The site on this BolA protein from Chytriomycetaceae offers a binder an awkward surface: a strand and a loop rich in glycine, alanine and serine, flanked by a helix. With so little side chain to grip, a nanobody has to make use of backbone polar groups and shallow nonpolar patches. Nothing here comes from an assay, and all structures and effects on binding are a model's predictions.

Target: MFQAARTLALRSTPLRRFSAAAAAATGLTQGEERIYKLLQSSLAPAKLNVKDVSGGCGAMYAVEVASVKFKGQSLVKQHRMVVAAIEEEIKSAHGVQIKTEVAEN

Starting nanobody: EVQLVESGGGLVQTGDSLRLSCAASGSLDGLNYMAWFRQAPGKQRELVARVLYDGRTEYADFAKVRFTISRDTAKQTVYLQMSSLRPEDTAVYYCAVVIYHIVYWGQGTQVTVSS

Residues are numbered sequentially along each chain, not by an antibody scheme. All mutations are in the binder.

The first design carries R50V, replacing a CDR2 arginine that hydrogen-bonds to the backbone of target A93. After this mutation, predicted affinity is lower. No reliable pose emerges, and the loss probably reflects valine's inability to reach that backbone or bond to it. The starting sequence remains the working design.

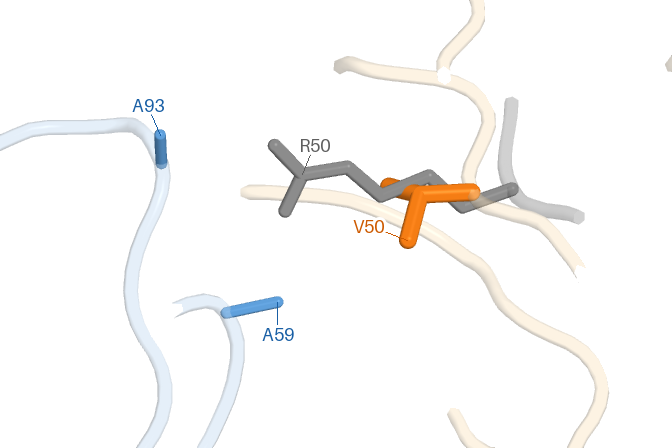
R50V near target A59 and A93, with the old side chain in gray, the new one in orange and target residues in blue. Here and below, any dashes link polar atoms that lie close in one sampled model; the text follows the consensus of the predictions, so the two can differ.

V103S changes a CDR3 valine that rests against target M60 and Q97. Compared with the working design, it produces much tighter predicted binding. The serine keeps the M60 contact, pairs main chain to main chain with target V96, and hydrogen-bonds to the backbone of V96 and Q97. Elsewhere, binder R45 bonds to target Q97, binder I102 meets target V83, and binder W105 meets M60. A small, polar side chain likely lets CDR3 settle against the strand. This becomes the working design.

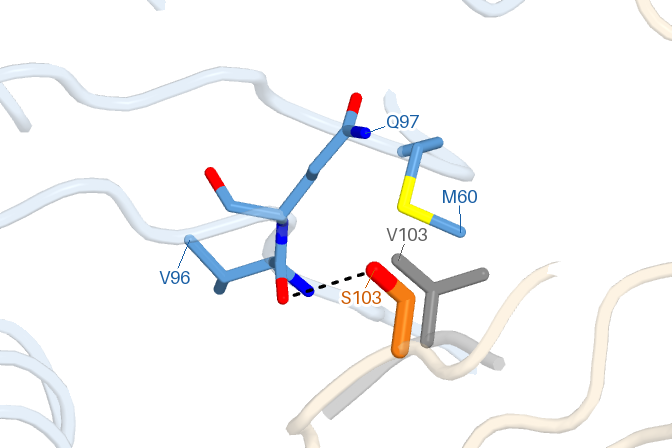
V103S with target M60, V96 and Q97.

H101R replaces a CDR3 histidine that touches target V83, I90 and S92, bonds to the backbone of H94 and pairs with V96 through its main chain. In predicted binding, the working design has a large advantage. The variant cannot be placed with confidence, which suggests that in this setting arginine does not replace the ring's fit against the loop.

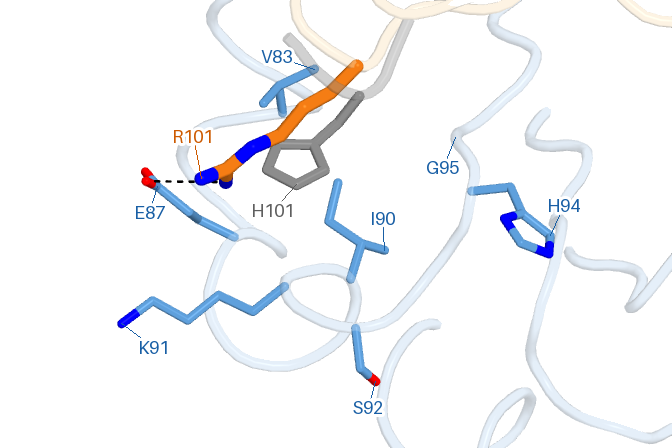
H101R with target V83, E87 and I90 to G95.

The next design combines R50I, V98E and H101K. R50 and H101 hold the target loop, while binder V98 lies against target G95. With these mutations, the modelled association seems to deteriorate sharply, and no pose is dependable. Burying a carboxylate against glycine could be costly, but the mutations cannot be separated.

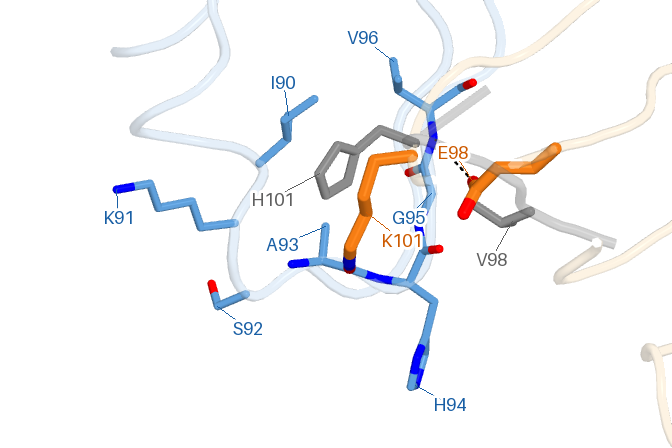
H101K and V98E with target I90 to V96.

Y33R, R50K and V98T also come together. Y33, in CDR1, bonds to the backbone of target A59 and touches A93, close to the contacts of R50 and V98. Judged against the working design, the set confers greatly diminished predicted binding. The model settles on no pose. The last two swaps are conservative, but either could contribute alongside the loss of the aromatic ring.

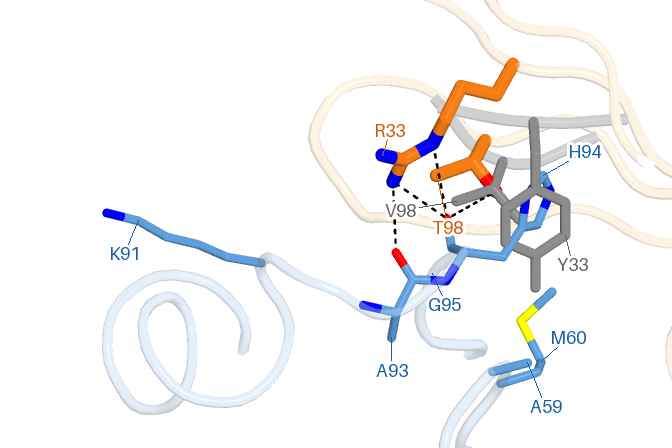
Y33R and V98T with target A59, M60, K91, A93, H94 and G95.

V98Q and S103Y alter the residues facing target G95 and the V96–Q97 backbone. Under this pair, predicted binding is far worse, with no trustworthy placement. Both side chains grow, so crowding against the strand is a plausible cause.

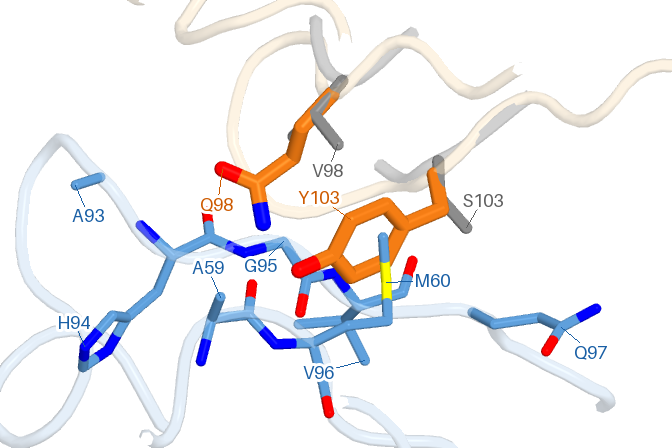
S103Y and V98Q, laid onto the earlier pose, with target A59, M60 and A93 to Q97.

S103T adds a methyl group to the serine that bonds to that same backbone. After this mutation, predicted affinity is much lower and the pose is uncertain. Threonine keeps the hydroxyl but branches at the beta carbon, as the original valine does, so the position appears to have no room for a branch.

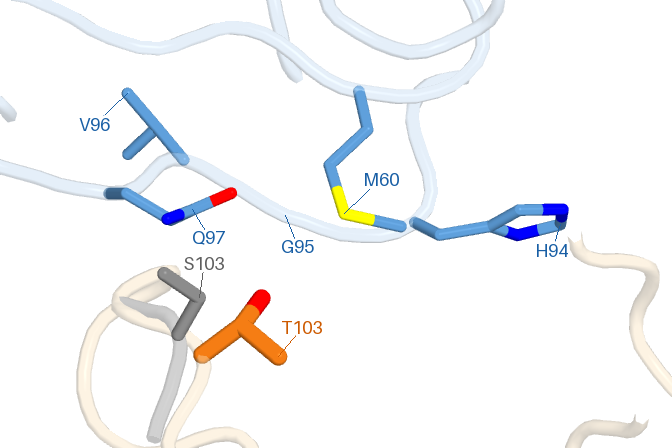
S103T with target M60 and H94 to Q97.

Y33R, R50M and H101N replace side chains that bond to the backbone of target A59, A93 and H94, respectively. Together they produce far looser predicted binding than the working design. No convincing complex forms, perhaps because several backbone anchors change at once.

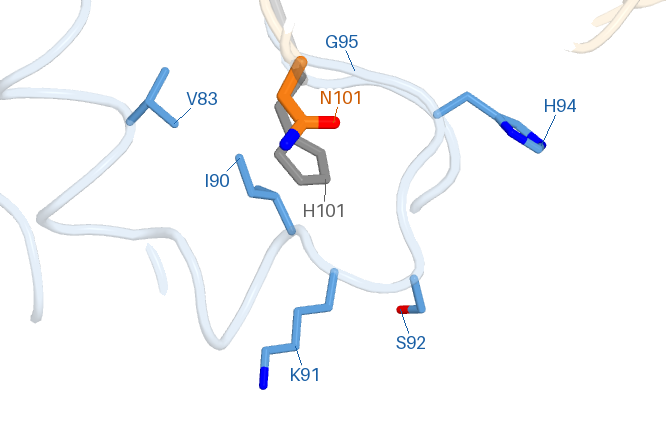
H101N with target V83, I90, K91, S92, H94 and G95.

H101I puts an aliphatic side chain where histidine touches target V83 and I90 and bonds to H94. The predicted advantage goes to the working design by a wide margin. The variant has no reliable pose, so nonpolar character alone is apparently not enough here.

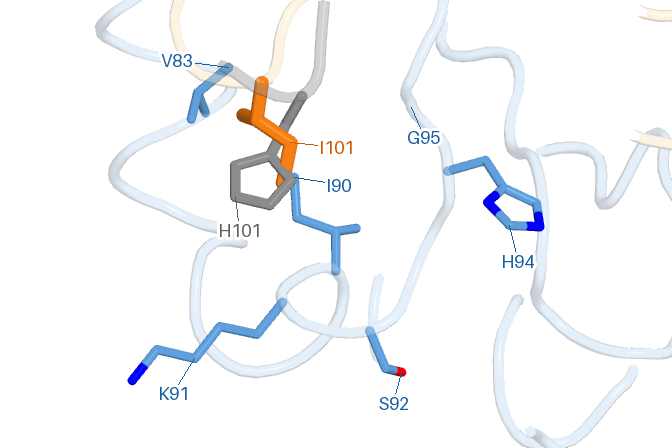
H101I with target V83, I90, K91, S92, H94 and G95.

N32F, Y33L and S103N change residues that bond to the backbone of target S92, A59 and V96–Q97, respectively. With them, the modelled association seems to deteriorate greatly, and the binder's position is unresolved. Lost hydrogen bonds in CDR1 or extra bulk at 103 could each account for this.

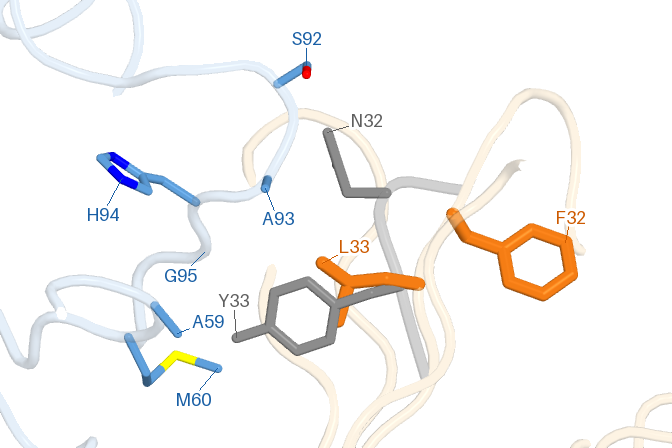
Y33L and N32F, laid onto the earlier pose, with target A59, M60 and S92 to G95.

Y33L is next paired with I102M, which replaces the isoleucine lying against target V83. Against the working design, the pair confers much diminished predicted binding and yields no dependable pose. Leucine may cover the loop less well than a ring, although the methionine could share the blame.

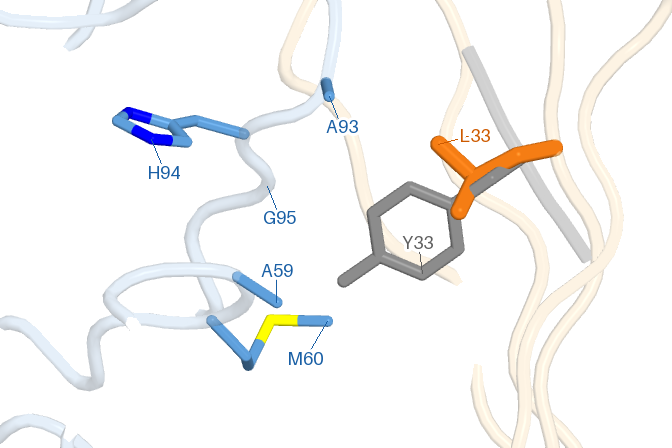
Y33L, laid onto the earlier pose, with target A59, M60, A93, H94 and G95.

L52F and Y100K change residues that only graze target A93 and V83, respectively. Under these mutations, predicted binding is essentially unaffected. F52 makes fuller contact with A93, K100 still just brushes V83, and binder L47 gains a main-chain bond to target S54. Both positions seem peripheral, and the working design stays as it is.

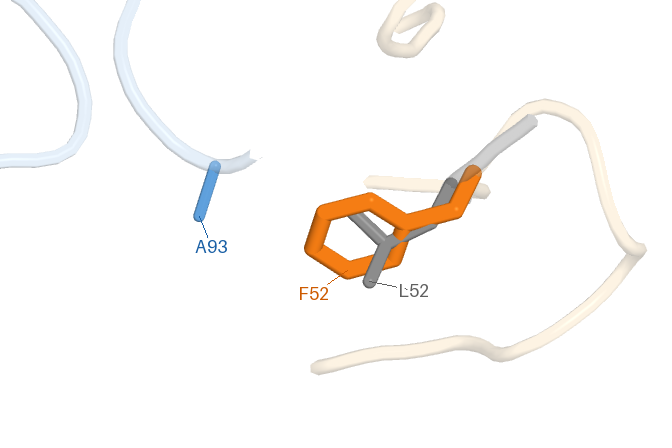
L52F with target A93.

The next design carries Y33W, Y59N and H101R. Y33 contacts target A59 and A93, binder Y59 has no steady partner, and H101 sits against the target's helix and loop. After these mutations, predicted affinity is higher. W33 spreads over target A59, M60, A93 and H94 and bonds to the backbone of S92 and H94. R101 lies along I90 and K91, bonds to the I90 backbone and keeps the V96 pairing, while N59 only skims target F2. Binder N32 trades its bond to S92 for simple contact, binder L47 pairs with target S54, and binder I102 reaches target I98.

H101R alone is strongly unfavorable in the model, so its effect may depend on its neighbors. Tryptophan could be taking over histidine's hold on H94, but no design isolates it. All three mutations enter the working design.

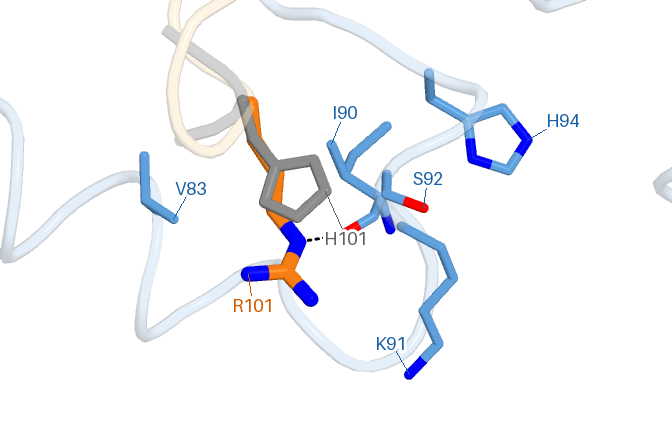
H101R with target V83, I90, K91, S92 and H94, the old binder laid onto the new pose.

Y53I and Y100Q replace tyrosines that have no steady target contact in the working design. The pair produces tighter predicted binding. I53 stays clear of the target and Q100 merely brushes target R80, so the contacts do not explain the gain. Both mutations are carried forward.

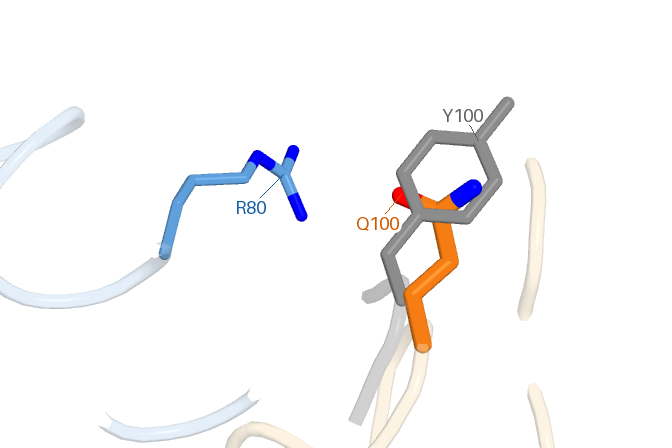
Y100Q with target R80.

W33Y, R56T and V98Y change the tryptophan covering the target loop, an arginine with no steady contact, and the valine against target G95. The working design holds a large predicted advantage, and the variant finds no firm pose. Tyrosine at 98 may be too bulky, and reverting 33 may leave R101 without the neighbor it needs.

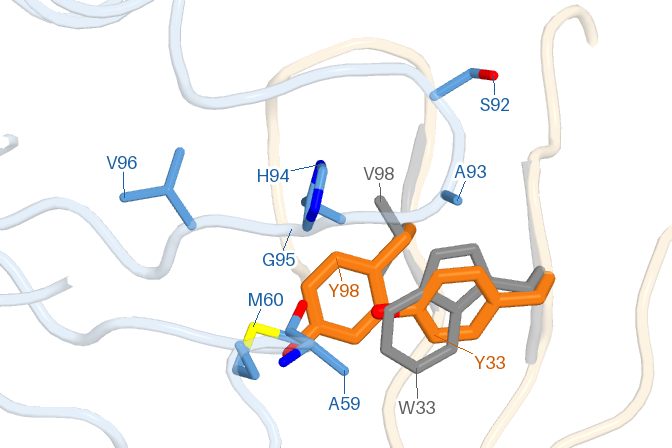
W33Y and V98Y, laid onto the earlier pose, with target A59, M60 and S92 to V96.

V98Y is then combined with R101D, replacing an arginine that now lies along target V83, I90 and K91. With this pair, the modelled association seems to deteriorate severely, leaving no credible pose. Aspartate is short and brings negative charge near target E87, though crowding at 98 is an equally possible cause.

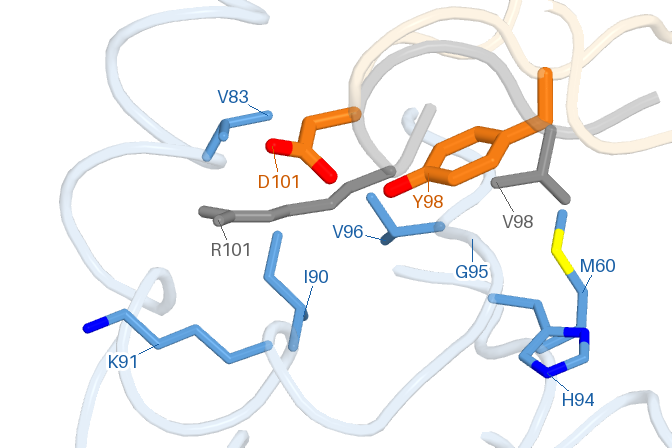
R101D and V98Y with target M60, V83, I90, K91, H94, G95 and V96.

L52V shortens a leucine with no steady contact, and S103V replaces the serine bonded to the target strand. Judged against the working design, they confer greatly diminished predicted binding, with no reliable pose. This fits the earlier results for branched residues at 103, although L52V may contribute.

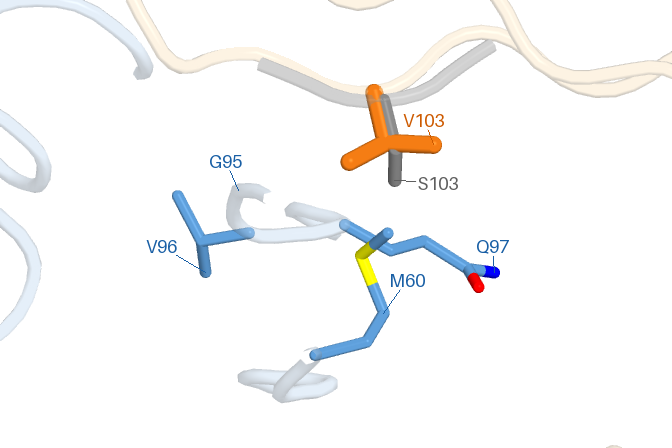
S103V with target M60, G95, V96 and Q97.

W33S and R101L replace the large side chains that contact target A59, M60 and the stretch from V83 to H94. Under these mutations, predicted binding is far worse. L101 touches target V83, E87 and I90 and keeps the V96 pairing, but S33 holds nothing steadily. Binder N32, Q44 and R45 also lose contact with target S92, K51 and V53, respectively. Removing the indole plausibly loosens the wider interface, though the leucine's share is unknown.

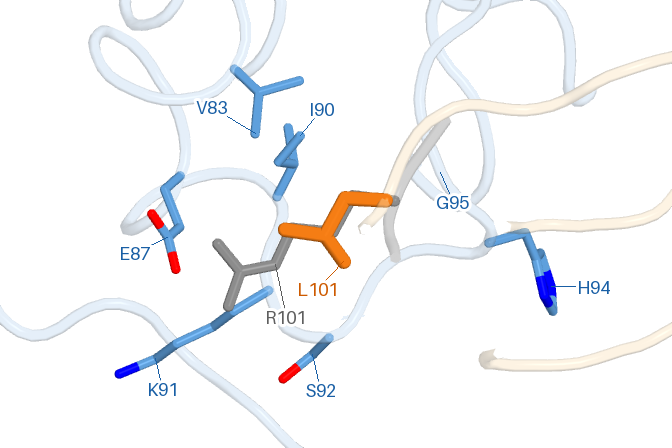
R101L with target V83, E87 and I90 to G95.

The best design overall carries Y33W, Y53I, Y59N, Y100Q, H101R and V103S. Its modelled interface is confident, and it is predicted to bind far better than the start.

Final nanobody: EVQLVESGGGLVQTGDSLRLSCAASGSLDGLNWMAWFRQAPGKQRELVARVLIDGRTENADFAKVRFTISRDTAKQTVYLQMSSLRPEDTAVYYCAVVIQRISYWGQGTQVTVSS

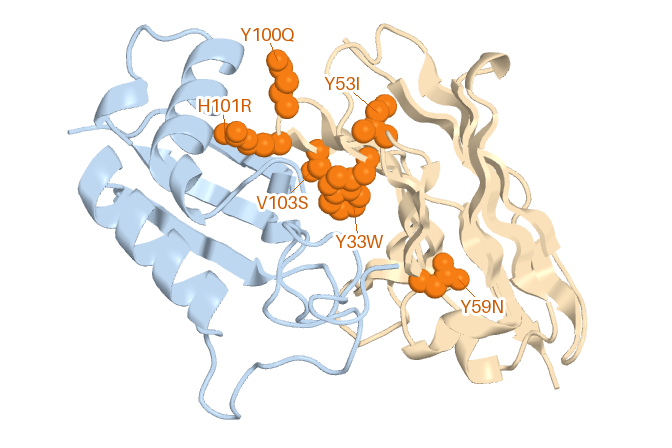
The final complex, with the target in pale blue, the binder in pale orange and side chains that differ from the start as orange spheres.

The predictions favor a binder that reaches this target's backbone. CDR3 pairs with target V96 through positions 101 and 103, and 103 does best as serine, small, unbranched and able to hydrogen-bond. Position 33 suits a large aromatic donor over target A59, M60, A93 and H94. Position 101 suits histidine alongside Y33, or arginine in the design that also has W33 and N59. Arginine at 50 holds the A93 backbone, valine at 98 fits against G95, and isoleucine at 102 covers V83 and I98. Framework F37, Q44, R45, L47 and W105 complete the contact around target K51 to S54, M60 and Q97.

The predictions disfavor branching or bulk at 103, loss of R50, and isoleucine at 101. Nonaromatic residues at 33 and replacements for V98 also fare badly, though they appear only in combinations. Positions 52, 53, 59 and 100 seem to leave the most room for variation.